# Nanobody edits against a Nostocales HNH domain-containing protein

Target, an HNH domain-containing protein from Nostocales (possibly one domain of it): MLTKKICIEYYGINCYVCGFNFEKFYGEIGQGFTHIHHLISLSQINQEYEVYPVQDLRPVCPNCHAMIHRKNPPYTIEQIKNILE

Starting nanobody (VHH), numbered sequentially rather than by an antibody scheme: QVQLVESGGGVVQPGRSLRLSCAASGSIRRIYSMGWYRQAPGKQRELVASIYKIFGYTNYADSVKGRFTISRDNSKNTMYLQMNSLKPEDTAVYYCYAEKMNYDDDEPLTFEDYWGQGTQVTVSS

Folding the sequences together gives this model.
Amino acid sequence: MLTKKICIEYYGINCYVCGFNFEKFYGEIGQGFTHIHHLISLSQINQEYEVYPVQDLRPVCPNCHAMIHRKNPPYTIEQIKNILE
Amino acid sequence: QVQLVESGGGVVQPGRSLRLSCAASGSIRRIYSMGWYRQAPGKQRELVASIYKIFGYTNYADSVKGRFTISRDNSKNTMYLQMNSLKPEDTAVYYCYAEKMNYDDDEPLTFEDYWGQGTQVTVSS
Repeated sequence: MLTKKICIEYYGINCYVCGFNFEKFYGEIGQGFTHIHHLISLSQINQEYEVYPVQDLRPVCPNCHAMIHRKNPPYTIEQIKNILE
Repeated sequence: QVQLVESGGGVVQPGRSLRLSCAASGSIRRIYSMGWYRQAPGKQRELVASIYKIFGYTNYADSVKGRFTISRDNSKNTMYLQMNSLKPEDTAVYYCYAEKMNYDDDEPLTFEDYWGQGTQVTVSS
């Protein structure tokens, strides 16, 4: 909850991959809506880990979020951006 | 930087169609959306239609919905506006615009807007 809020306050609400903004497209029902992607997969960490909301998190739309996880380990943000070029 | 060049404007009779084109060139990576604004004499510039690069989502002004269709050819970096059932009220200078998303790792996104020079559409009574 707090880490998601800090991430959004720092990076903004637009999808970090494709720029999509839910409020601009859907109006009021899209306000504040985004997914949060962990840059380091928590399932791949076998030890105690503290999440840093600016370093470790990025806001992404559900579509880009799903595409990031089409393989294991997930695509990096840069890899997905390059595919979309 | 990004250069936008419109074409396809002209003079047509009410009820006819026109197709506008907007070719983008230059540093066009990370353009995440494109669209059309129009400005009639004595009026403020207004959004007509927009399209997102990813997934092709579109948005239309109420006054053109059902008559205008925006589309994009990613291989040619060109956007189109098909304008059907034209009315005298559609007379305006039409401007292509693009929104470019800029980023550095670990930094917030920044956004830049680019505009074309405009193309005149006149629907004669």

All structures and binding effects were predicted from modelled interfaces, not measured.

## 1. I54→S

Binder I54, in CDR2, lay against target C18 and L84. Grafting I54→S onto the parent sequence loosened its predicted grip, and the edit was dropped. The mutant had no reliable pose. Small, polar serine probably covered this nonpolar patch poorly.

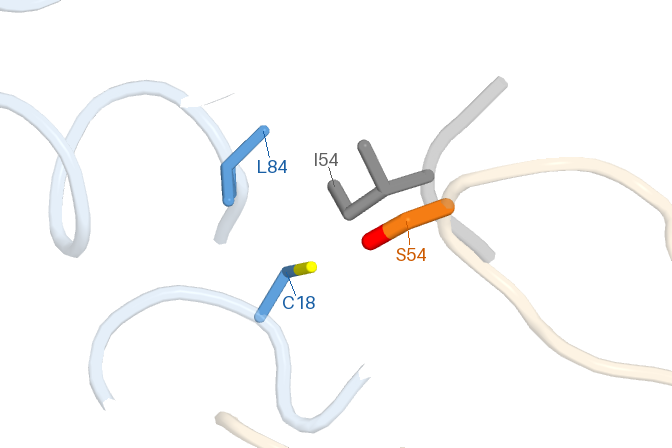
I54→S beside target C18 and L84, with the old side chain gray, the new one orange and target residues blue. Throughout, dashed lines are the polar contacts of just the one model drawn; only those that persist from model to model count as bonds in the text.

## 2. D104→G + E107→R

In CDR3, binder D104 and E107 both formed backbone hydrogen bonds with target Y16. Predicted binding was compromised when D104→G + E107→R was made, and the parent sequence stayed. The mutant could not be placed confidently. Glycine may have made the loop too flexible, although the charge reversal was not tested separately.

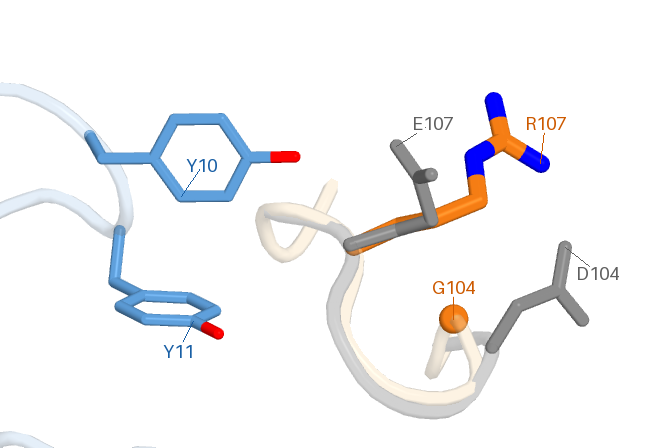
D104→G + E107→R near target Y10 and Y11.

## 3. Y52→R + D106→W

Binder Y52 (CDR2) rested on target F20, while binder D106 (CDR3) had a salt bridge with target R58 and a backbone hydrogen bond with Y10. With Y52→R + D106→W introduced, predicted affinity fell, so neither edit was kept. The pose was uncertain. Removing the partner of R58 or placing a charge beside F20 could each have been responsible.

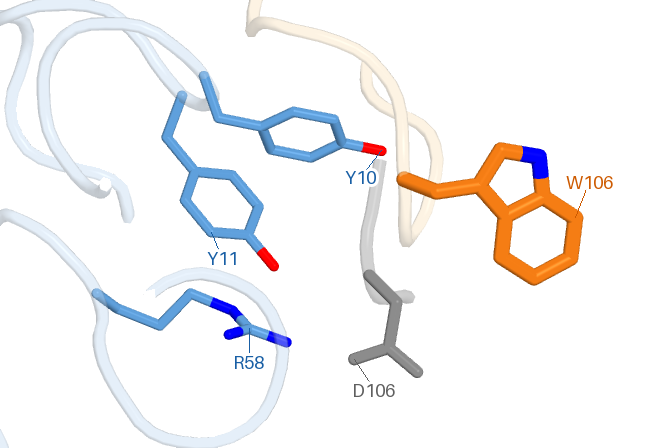
D106→W near target Y10, Y11 and R58, with the mutant laid onto the earlier pose.

## 4. I54→V + D105→P + E107→K

Binder I54 touched target C18 and L84, binder D105 sat near the like-charged target E78, and binder E107 had its backbone bond with target Y16. The combined edits improved modelled binding, and this mutant became the parent sequence.

V54 and K107 preserved the old contacts, while P105 only grazed target Y16 and E78. The backbone bond of binder D106 moved from target Y10 to Y16, and binder N59 and Y103 reached target F25 and E78, respectively. Relief of charge repulsion and a stiffer loop were plausible causes, but no edit was isolated.

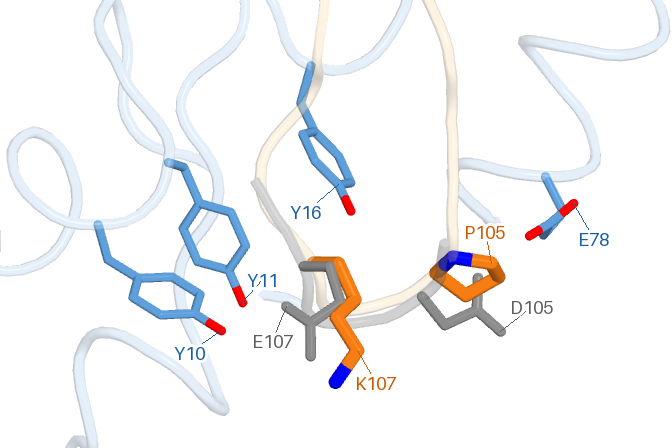
D105→P + E107→K near target Y10, Y11, Y16 and E78.

## 5. K107→R

Binder K107 held target Y16 through a backbone hydrogen bond. Grafting K107→R onto the parent sequence left its predicted grip about the same, and lysine was retained.

The bond persisted, as expected of a backbone contact. Binder Y32 gained a hydrogen bond to the backbone of target G19, while contacts with target F20, F25 and N14 were lost. This tolerance of arginine pointed to D104→G as the likelier problem in mutant 2.

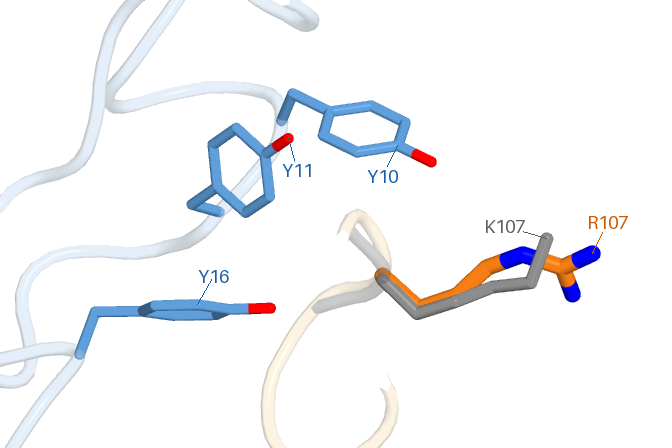
K107→R near target Y10, Y11 and Y16.

## 6. K53→H + L109→Y

Binder K53 (CDR2) brushed target L84 and E85, and binder L109 (CDR3) leaned on target Y16. Making K53→H + L109→Y severely compromised predicted binding, and both edits were discarded. No dependable pose emerged. Tyrosine may have been too bulky beside Y16, though the lost lysine charge could also have mattered.

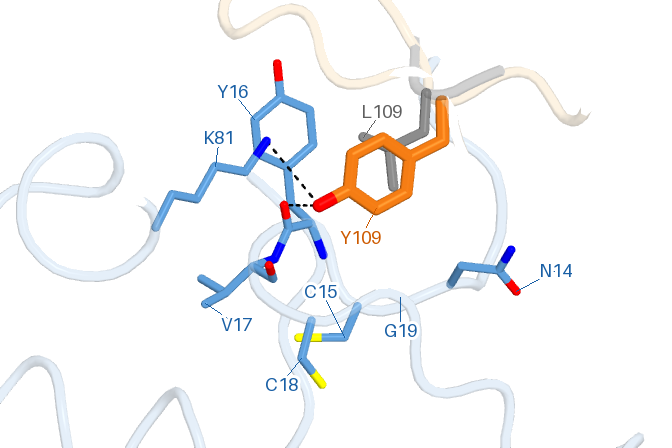
L109→Y beside target residues N14 to G19 and K81.

## 7. Y32→N + Y52→A + Y57→F

Binder Y32 (CDR1) touched target G19. In CDR2, Y52 touched target F20, and Y57 touched F20 and F25. With Y32→N + Y52→A + Y57→F introduced, computed affinity rose, and all the edits were carried forward.

N32 stayed against target G19 and hydrogen-bonded to its backbone. A52 contacted target F20 and F25, and F57 extended to Y26. Binder V54 and F55 also reached F20, and binder S33 bonded to target K24, although binder E99 lost its salt bridge there. Together, the smaller side chains may have let the target's aromatic patch sit closer.

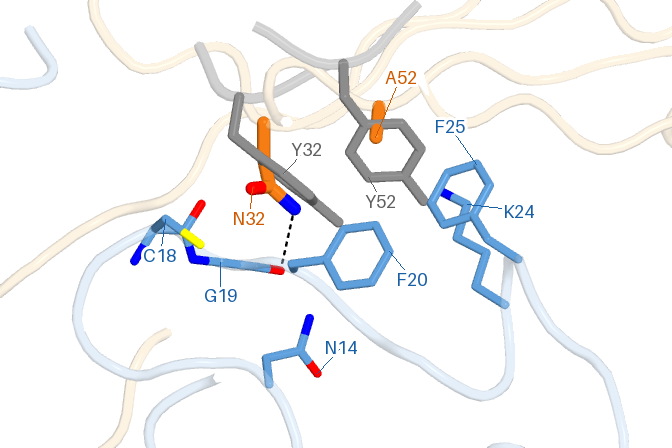
Y32→N + Y52→A near target N14, C18, G19, F20, K24 and F25.

## 8. F57→Y + P108→N + L109→Y

Binder F57 lay on target F20, F25 and Y26, while binder P108 and L109 covered target Y10 and Y16, respectively. This mutant sharply reduced predicted binding, and the parent sequence stood.

Its placement was unreliable. Earlier designs had accommodated Y57, so suspicion fell on CDR3, where a rigid proline was lost. L109→Y had now appeared in two large losses, though never alone.

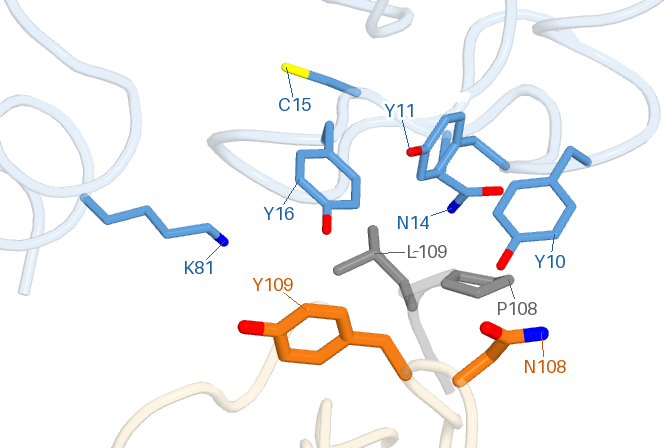
P108→N + L109→Y near target Y10, Y11, N14, C15, Y16 and K81, with the mutant laid onto the earlier pose.

## 9. R30→K + F55→S

Binder R30 (CDR1) formed a salt bridge with target E85, and binder F55 (CDR2) nestled against target F20, C61 and N63. Grafting R30→K + F55→S onto the parent sequence greatly loosened its modelled grip, and the pair was rejected. No pose was credible. Because lysine preserved the charge, loss of the phenyl ring was the likelier cause.

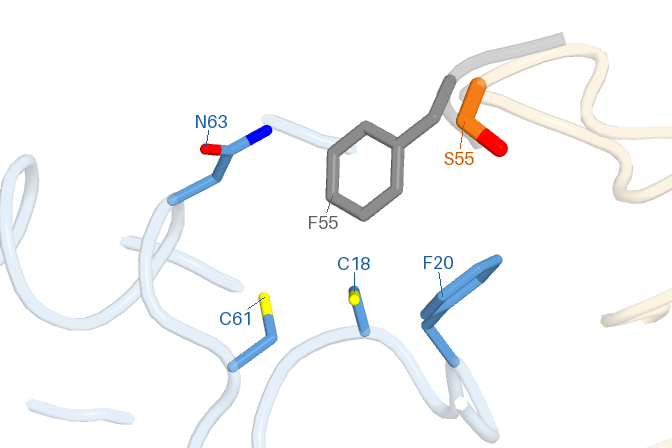
F55→S near target C18, F20, C61 and N63, with the mutant laid onto the earlier pose.

## 10. R30→S

Binder R30 still lay against target E85 and paired with its charge. Predicted binding improved when R30→S was made, and the edit entered the parent sequence.

S30 had no persistent target contact, and binder M101 left target C18, so the contacts did not explain the gain. The salt bridge appeared dispensable, which further implicated F55→S in mutant 9.

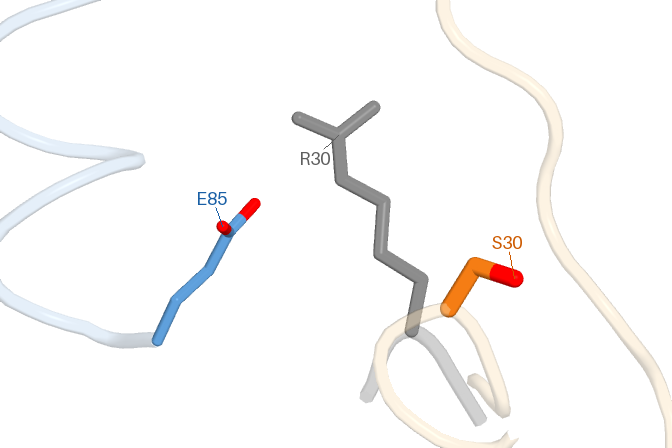
R30→S near target E85.

## 11. F111→N

Binder F111, in CDR3, rested against target N14. With F111→N introduced, predicted affinity fell steeply, and phenylalanine stayed. The mutant lacked a trustworthy pose. Even opposite a polar residue, the ring seemed important, perhaps as a broad contact surface or as support for the loop.

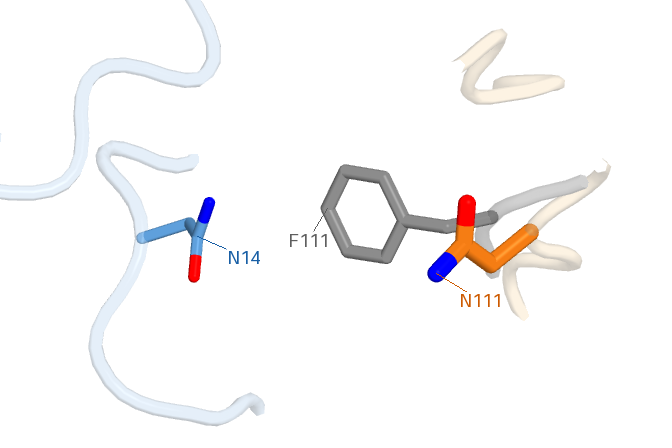
F111→N near target N14, with the mutant laid onto the earlier pose.

## 12. S33→L + D104→E

Binder S33 (CDR1) hydrogen-bonded to target K24, and binder D104 had its backbone bond with target Y16. The S33→L + D104→E mutant improved computed binding and became the parent sequence.

E104 kept the backbone bond, whereas L33 only skimmed K24. Leucine may have added useful nonpolar surface, but the contacts offered no clear explanation and neither edit was tested alone.

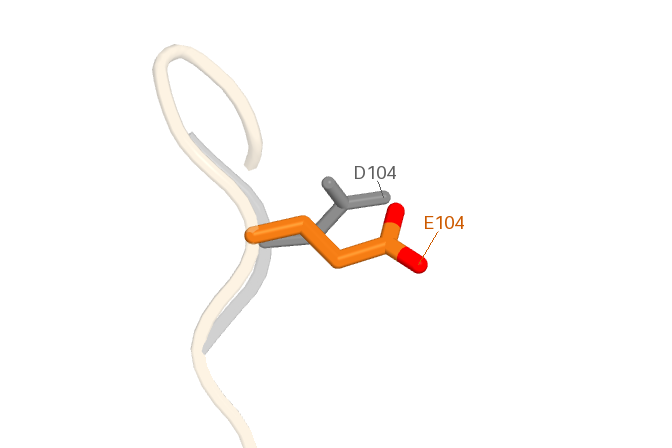
D104→E, with no target residue close enough to be drawn.

## 13. F55→R

Binder F55 now contacted target C18, F20, C61 and N63. Grafting F55→R onto the parent sequence greatly weakened its predicted grip, and the edit was dropped.

The binder adopted a different pose, in which R55 formed a salt bridge with target E50 and hydrogen bonds with target E50 and Y52. These contacts did not compensate. As with serine, the original site seemed to disfavor a polar replacement for the ring.

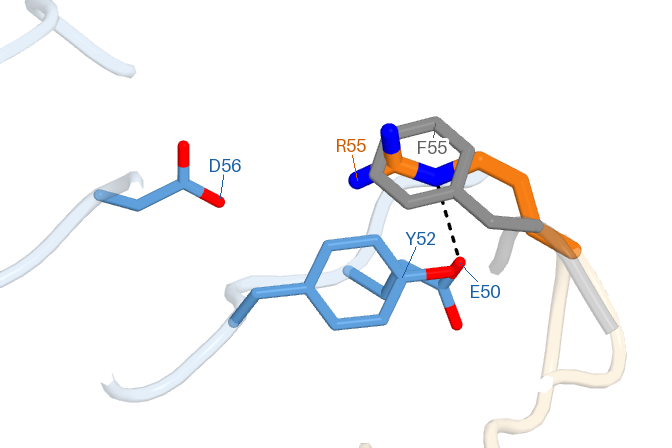
F55→R near target E50, Y52 and D56, with the old binder laid onto the new pose.

## 14. S50→K + I51→V + E99→P

Binder S50 and I51 (CDR2) lightly touched target F25, and binder E99 (CDR3) again had a salt bridge with target K24. Making S50→K + I51→V + E99→P compromised predicted binding, so the parent sequence was unchanged.

K50 lay on target F25 and bonded to the K24 backbone, but V51 and P99 made no lasting contact. Binder N32 shifted from target G19 to the C18 backbone, and binder V54 left target F20. Losing the salt bridge, or distorting CDR3 with proline, may have outweighed the new contacts.

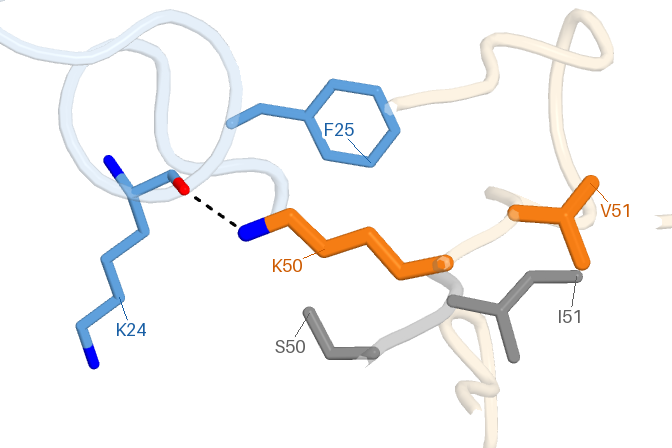
S50→K + I51→V near target K24 and F25.

## 15. S50→R + F57→L

Binder S50 made only slight contact with target F25, while binder F57 covered target F20, F25 and Y26. With S50→R + F57→L introduced, predicted affinity rose, and both edits were adopted.

R50 lay along target K24 and F25 and hydrogen-bonded to the K24 backbone. L57 kept the same aromatic partners, although binder F55 lost target C18. Arginine's reach plausibly helped, this time with E99 intact, but its contribution was not separated from leucine's.

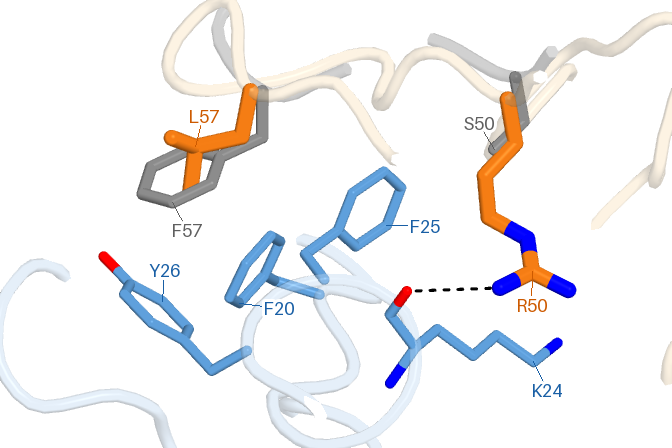
S50→R + F57→L near target F20, K24, F25 and Y26.

## 16. R50→H + F111→Y

Binder R50 engaged target K24 and F25, and binder F111 touched target N14. The R50→H + F111→Y mutant reduced modelled binding and was not kept.

H50 retained F25 but lost K24, and Y111 hydrogen-bonded to N14 instead of resting against it. Binder L33 moved from target F25 to K24. Histidine may have been too short to reach the backbone, though the added hydroxyl at 111 could also have contributed.

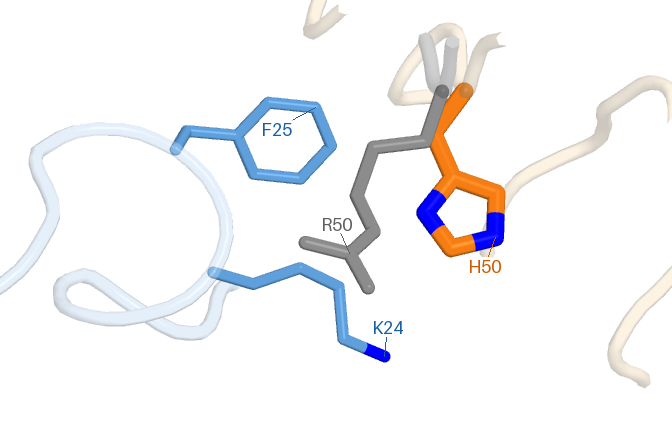
R50→H near target K24 and F25.

## Final design and the target's preferences

Mutant 15 was the best overall, with a confidently modelled interface and far better predicted binding than the start. It carried R30→S + Y32→N + S33→L + S50→R + Y52→A + I54→V + Y57→L + D104→E + D105→P + E107→K.

Final sequence: QVQLVESGGGVVQPGRSLRLSCAASGSIRSINLMGWYRQAPGKQRELVARIAKVFGLTNYADSVKGRFTISRDNSKNTMYLQMNSLKPEDTAVYYCYAEKMNYEPDKPLTFEDYWGQGTQVTVSS

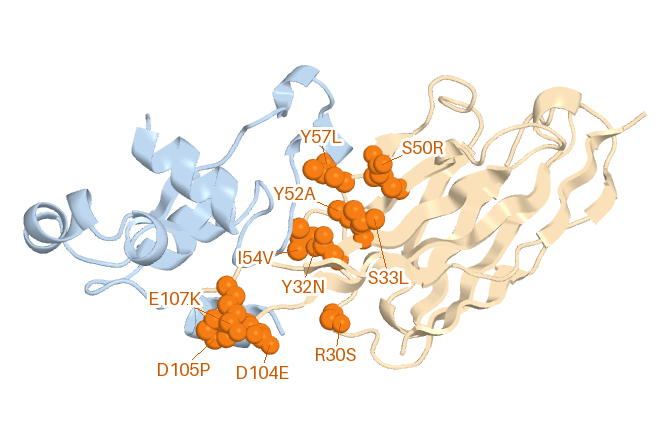
The final complex, with the target pale blue, the binder pale orange and side chains that differ from the start as orange spheres.

The predictions favored nonpolar coverage of target C18, F20, F25 and Y26, supplied by binder L33, A52, V54, F55 and L57. Phenylalanine at 55 and a branched hydrophobic residue at 54 had the clearest support. Along the edge of this patch, the best design placed binder N32 on the target G19 backbone, R50 on the K24 backbone and E99 opposite the K24 charge.

In CDR3, the models favored backbone bonds from binder 104, 106 and 107 to target Y16, with D106 paired to target R58 and either lysine or arginine at 107. Binder Y103, P108, L109 and F111 lay against the surrounding surface, and the ring at 111 appeared especially important.

The predictions disfavored serine at binder 54, arginine at 55 and asparagine at 111. Evidence from combined edits also argued, less firmly, against serine at 55, proline at 99, glycine at 104, an acid at 105, tyrosine at 109 and replacing D106 or P108. No salt bridge to target E85 from position 30 appeared necessary.